The site on this [ribosomal protein bS18]-alanine N-acetyltransferase from Sporichthyaceae posed a problem of mixed chemistry. A binder had to cover exposed tryptophans on a helical face while also fitting a neighbouring region of acidic, polar and aromatic residues. The starting point was a 94-residue minibinder. All structures and outcomes were computed rather than measured, with binding judged from the interfaces of predicted complexes.

Target sequence: MELRPVRWWDIEELTGIEAVLFGVDAWTAETFWGELAGIPATRWYRAAVEGEEIVGYVGLAAIEGTGDVQTIAVRHDHQGTGLGGVLLGELLTQAQNAGCSEVLLEVRADNTAAIALYRRRDFVQIAERPQYYQDGVAALIMRREMSG

Starting design: DEERREELEEAAEEAFEELEEYLDEKGDDWDEDELDRLMNQFFKYLNALLNFLFGPEFERRRRRRRRGRGRYEFNEYERFYFRQLYRLQRRLGR

In silico complex, binder last:
Amino acid sequence: MELRPVRWWDIEELTGIEAVLFGVDAWTAETFWGELAGIPATRWYRAAVEGEEIVGYVGLAAIEGTGDVQTIAVRHDHQGTGLGGVLLGELLTQAQNAGCSEVLLEVRADNTAAIALYRRRDFVQIAERPQYYQDGVAALIMRREMSG
Amino acid sequence: DEERREELEEAAEEAFEELEEYLDEKGDDWDEDELDRLMNQFFKYLNALLNFLFGPEFERRRRRRRRGRGRYEFNEYERFYFRQLYRLQRRLGR
């Protein structure tokens, strides 16, 4: 398994994975285009690849010292393997290299596995947005303070 | 000011046309490094135009391209070009 930059010709494969994982909240191709347009100035995207297939991906927005986890996704058949932690770790390394003083994310309140992962990586809940996702589930807003 | 806007619009349009012409000329024989160069050139000019038109507020709102109710709404320039880029992407067969 190899990590490499996401390239704009990956977008069709990414939207396929998005549809399966996120349903009605999935990003569109246009959303990915907007993200790639910010590389390298404000965006950093990596894909985890096995053979020729993308099995996970992660994206960071870093603007004025604040990092945001724009997306972090692992294909169903690779969940529970530690890949999510690898992807998050790489993003946090990049946030440090970019000089971010903090990293923020949004996560479904019912995604207990993801929340546990984020807490292990020193993210702390700082807010909740009720009825944030289309099925009525709240989003937790979590923050990690980056060390200087 | 109006003159600066027109210059930036023209630069983005010309960069996009250069990208289209390259793909039209090469068909299936495009080179990844050259395509990346042309794409990066186009994004450079598009971002310059967007930053001129919308300023710092635009930069802050771009990072909110997440799921759910906080998502960023695309402006007319973004919708136009991203639709065209999606169409070009499908030509590559990847």

Binder helices 2 and 4 lay against target W8, W9 and W33, while an arginine-rich loop after helix 3 reached target E18, D68 and E106.

## Candidate 1: D36E and Y86F

The variant with D36E in helix 2 and Y86F in helix 4 was predicted to be a roughly equivalent binder. Position 36 went from resting on target W9 to grazing W8 and W9, and position 86 exchanged packing against target A29 for marginal contact with W33. Neither change was kept.

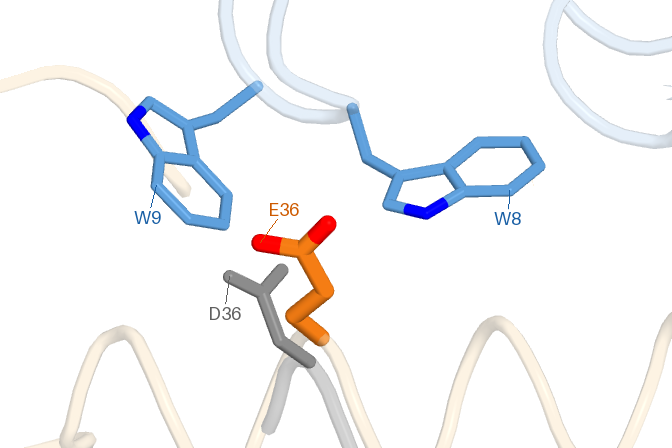
D36E beside target W8 and W9, with the old side chain gray, the new one orange and target residues blue. The close-ups each come from a single predicted structure, whose polar contacts are dashed; the discussion ignores those that don't recur across predictions.

## Candidate 2: R65A

The binder carrying R65A outperformed the starting design in predicted binding. This loop arginine had lain against target T31, G34 and E35 without forming a salt bridge, whereas alanine contacted W27 and E35. A small side chain may have let the loop settle more easily. This became the working design.

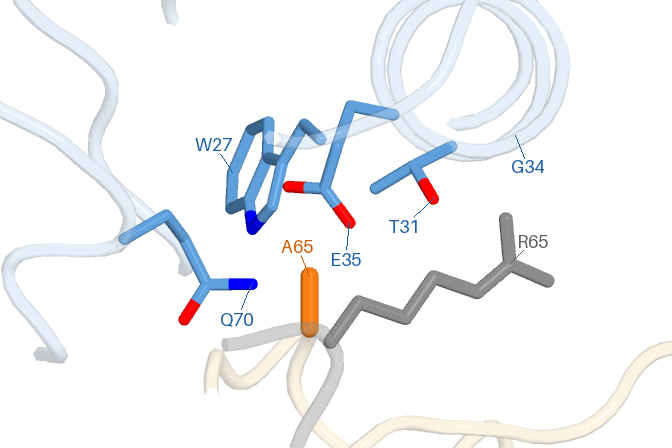
R65A with target W27, T31, G34, E35 and Q70.

## Candidate 3: R63K and F82H

The computed effect of R63K with F82H was favorable. In helix 3, R63 had only brushed target R43, but lysine met target I63, formed a salt bridge with D68 and hydrogen-bonded through its backbone to Q70. In helix 4, histidine preserved the phenylalanine's contacts with target E30 and W33, though not G34. Both changes were carried forward, their contributions unresolved.

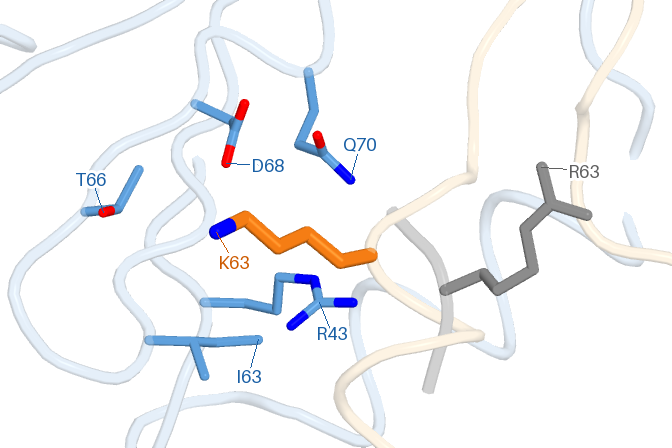
R63K with target R43, I63, T66, D68 and Q70.

## Candidate 4: K63A

When modelled, K63A appeared to enhance binding. Alanine gave up the contact with target I63 and the salt bridge to D68 but retained the backbone bond to Q70. Binder R66 gained a hydrogen bond to target Q70, and binder R67 one to the backbone of target D25. The backbone at position 63 thus seemed more useful than its charge, and A63 entered the working design.

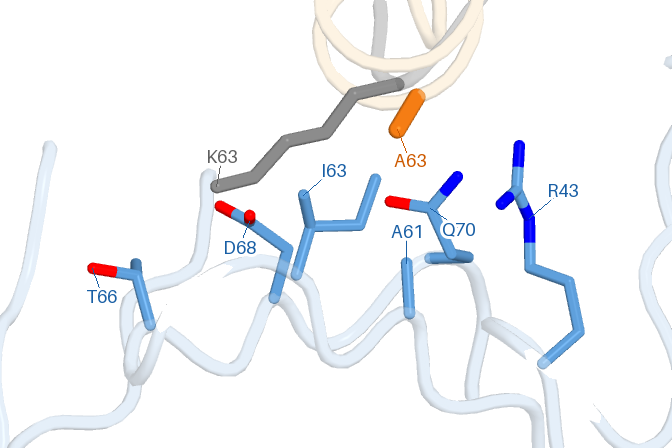
K63A with target R43, A61, I63, T66, D68 and Q70.

## Candidate 5: E32K and G68S

Predicted binding strength with E32K and G68S was far lower than for the working design. Position 32 in helix 2 stayed against target W9 despite the charge reversal. In the loop, glycine had scarcely reached target D25 and Y132, while serine packed against Y132 and hydrogen-bonded to it. The pair was discarded, and this comparison could not apportion the loss.

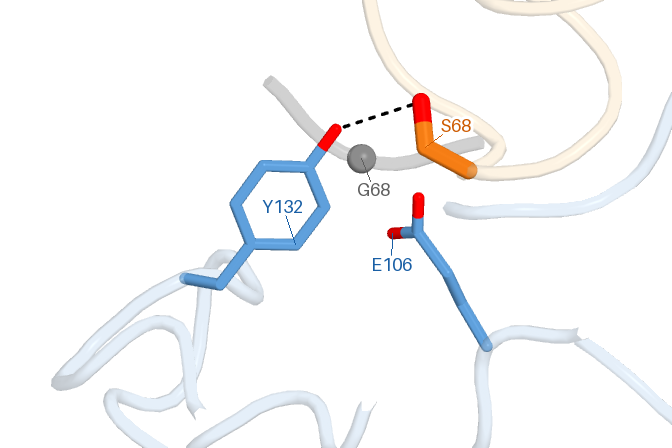
G68S near target E106 and Y132, with the old binder laid onto the new pose.

## Candidate 6: Q89L

The computed verdict on Q89L was reduced binding. The helix 4 glutamine had lightly touched target I11, E12, A29 and W33, and leucine settled against W33 alone. Added hydrophobic contact there was apparently not enough to help, and Q89 stayed.

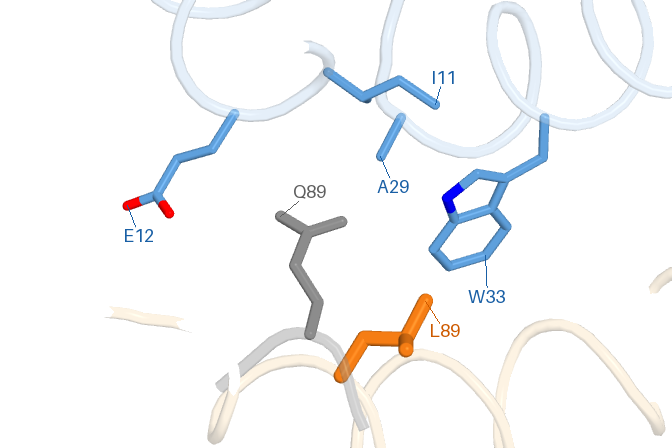
Q89L with target I11, E12, A29 and W33.

## Candidate 7: G68S

G68S alone was predicted to give a severely impaired binder. Serine replaced glycine's faint contacts with a backbone hydrogen bond to target Y132, while binder R66 lost its bonds to target D68 and Q70. The loop may need a conformation that glycine adopts more readily, which could also account for candidate 5. Glycine was retained.

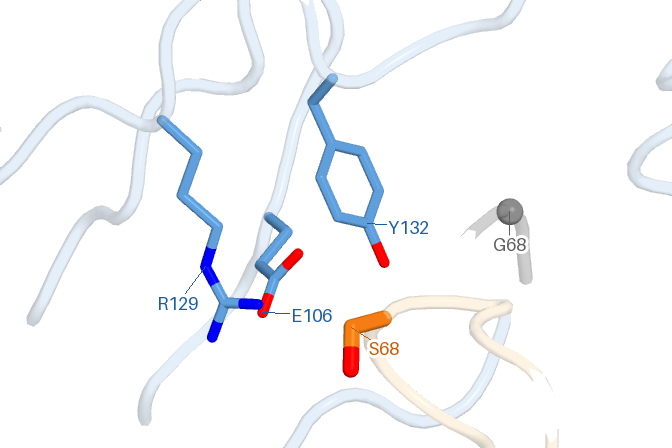
G68S near target E106, R129 and Y132, with the old binder laid onto the new pose.

## Candidate 8: M39I and F43K

The binder carrying M39I and F43K, both in helix 2, fell far short of the working design in modelled binding. Isoleucine added target W33 to methionine's contact with W8. Phenylalanine had covered target W8, W33 and A37, whereas lysine lost W8 and bonded to the backbone of target L36. The pose shifted, perhaps because branching, charge or both disturbed this hydrophobic patch. Neither change was kept.

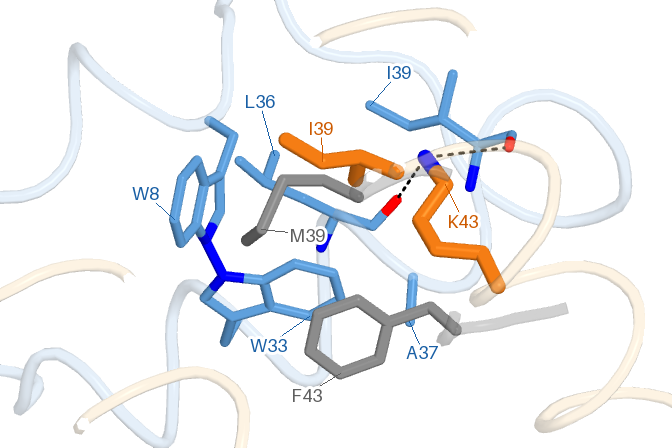
F43K and M39I with target W8, W33, L36, A37 and I39.

## Candidate 9: M39I

The predicted effect of M39I alone was strongly unfavorable. Methionine had rested on target W8, but the variant could not be placed reliably, leaving its contacts unknown. A rigid, branched side chain may fit poorly where a flexible one had served. M39 remained.

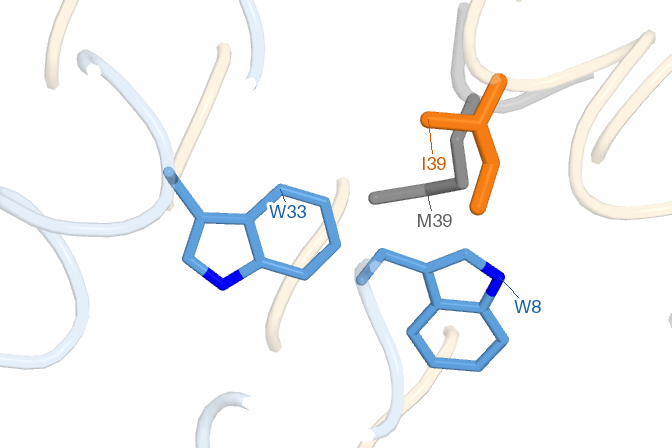
M39I with target W8 and W33.

## Candidate 10: F74K

In the model, F74K appeared to impair binding greatly. Both residues at this loop position lay against target E30, and lysine formed no salt bridge with it. The contacts did not explain the loss, and the change was dropped.

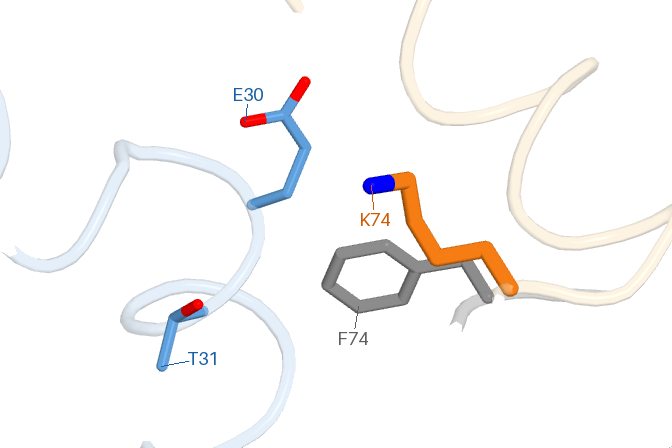
F74K with target E30 and T31.

## Candidate 11: R71K

Expected binding strength for R71K was about level with the working design. The loop arginine had hydrogen-bonded to the backbone of target D25, whereas lysine found no lasting partner, so that bond seemed dispensable. Binder R66 also traded its bonds to target W27, D68 and Q70 for packing against T31, G34 and E35, suggesting that this movement alone did not explain losses in other candidates. R71 was kept.

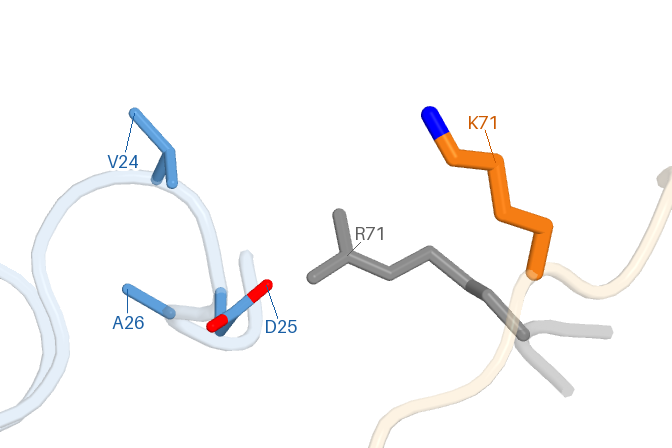
R71K with target V24, D25 and A26.

## Candidate 12: E32K and D36E

For E32K with D36E, the prediction was reduced binding. Position 32 remained on target W9, while position 36 left W9 for a salt bridge with target R7. Lysine may have been unwelcome near that arginine, but neither change was tested alone. Both were set aside.

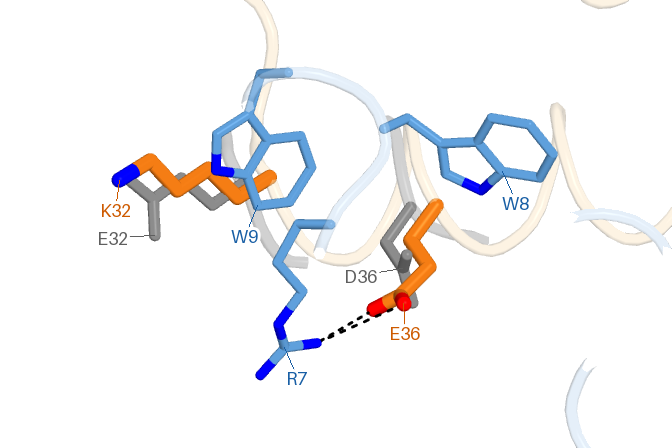
D36E and E32K with target R7, W8 and W9.

## Candidate 13: L85K

L85K yielded a much poorer predicted binder. The helix 4 leucine had packed against target W33, and with lysine no dependable pose emerged. Burying a charge against the indole ring was probably costly, and leucine stayed.

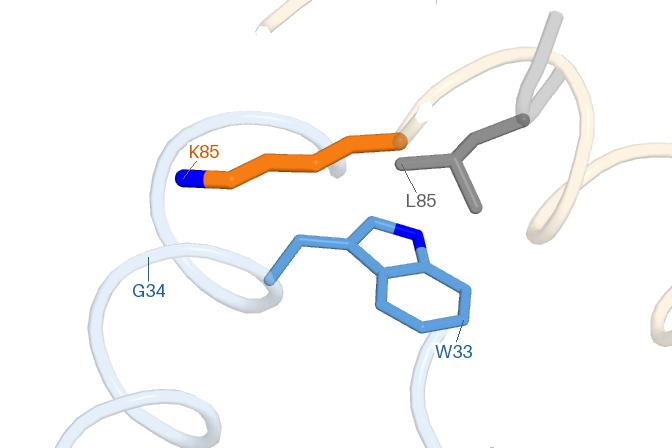
L85K with target W33 and G34.

## Candidate 14: Q89W

The binder carrying Q89W roughly matched the working design in computed binding. Tryptophan packed against target I11, E12, A29 and W33, which glutamine had only skimmed. Its broader coverage may explain why it fared better than leucine, but it brought no net gain and was not adopted.

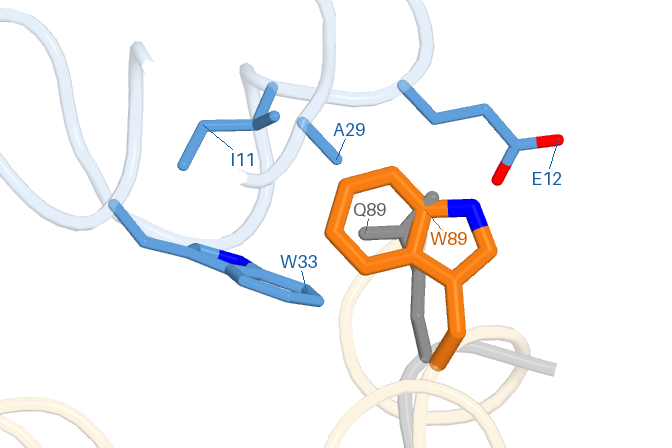
Q89W with target I11, E12, A29 and W33.

## Candidate 15: R67H

The modelled effect of R67H was highly unfavorable. Arginine had paired with target E18, lain against F22 and W27, and hydrogen-bonded to T71 and the D25 backbone. Histidine held no stable contact, and binder A63, R66 and R69 lost backbone bonds to the target. Shorter and mostly neutral, histidine presumably could not anchor the loop. The change was rejected.

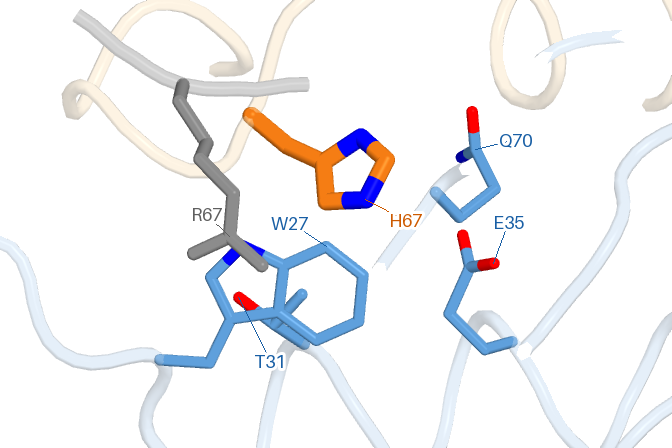
R67H near target W27, T31, E35 and Q70, with the old binder laid onto the new pose.

## Candidate 16: M39S

As modelled, M39S appeared to weaken binding sharply. Serine still touched target W8 and hydrogen-bonded to it, but binder N40 lost its own bond to that residue. A small hydroxyl group probably could not replace methionine's long nonpolar chain, and M39 was retained.

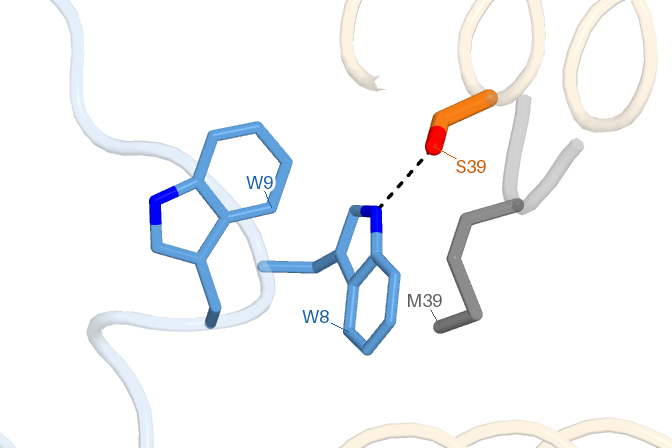
M39S with target W8 and W9.

## Candidate 17: R71M

Predicted binding strength for R71M was lower than for the working design. Methionine lost the bond to the backbone of target D25 and made no persistent contact. Since lysine had lost the same bond without penalty, positive charge near this acidic residue may have been what mattered. The change was not kept.

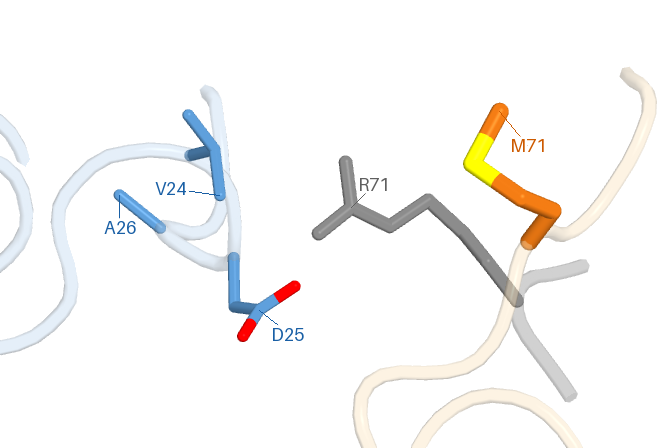
R71M with target V24, D25 and A26.

## The resulting design and the target's preferences

The best design was candidate 4, carrying R63A, R65A and F82H relative to the start. Its predicted binding was far better than the starting design's, and its interface was modelled with confidence.

Final design: DEERREELEEAAEEAFEELEEYLDEKGDDWDEDELDRLMNQFFKYLNALLNFLFGPEFERRRARARRGRGRYEFNEYERFYHRQLYRLQRRLGR

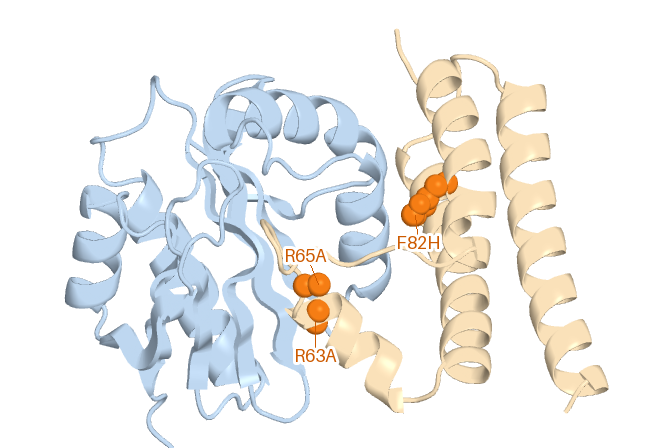
The whole final complex, with the target pale blue, the binder pale orange and side chains that differ from the start as orange spheres.

Over target W8 and W33, the predictions favored nonpolar binder side chains: an unbranched methionine at 39 and leucine at 85, supported by F43, which was never changed alone. In the binder loop, they favored arginine at 67 reaching target E18, glycine at 68, a positive charge at 71 and phenylalanine over lysine at 74. Alanine was preferred at 63 and 65, near binder R66 and its salt bridges to target D68 and E106, and histidine was compatible with position 82.

The predictions argued against a branched or small polar residue at 39, histidine at 67, serine at 68, lysine at 85 and leucine at 89. Overall, they favored preserving the hydrophobic cover of the tryptophans and the arginine anchor at 67, while shortening the side chains at 63 and 65.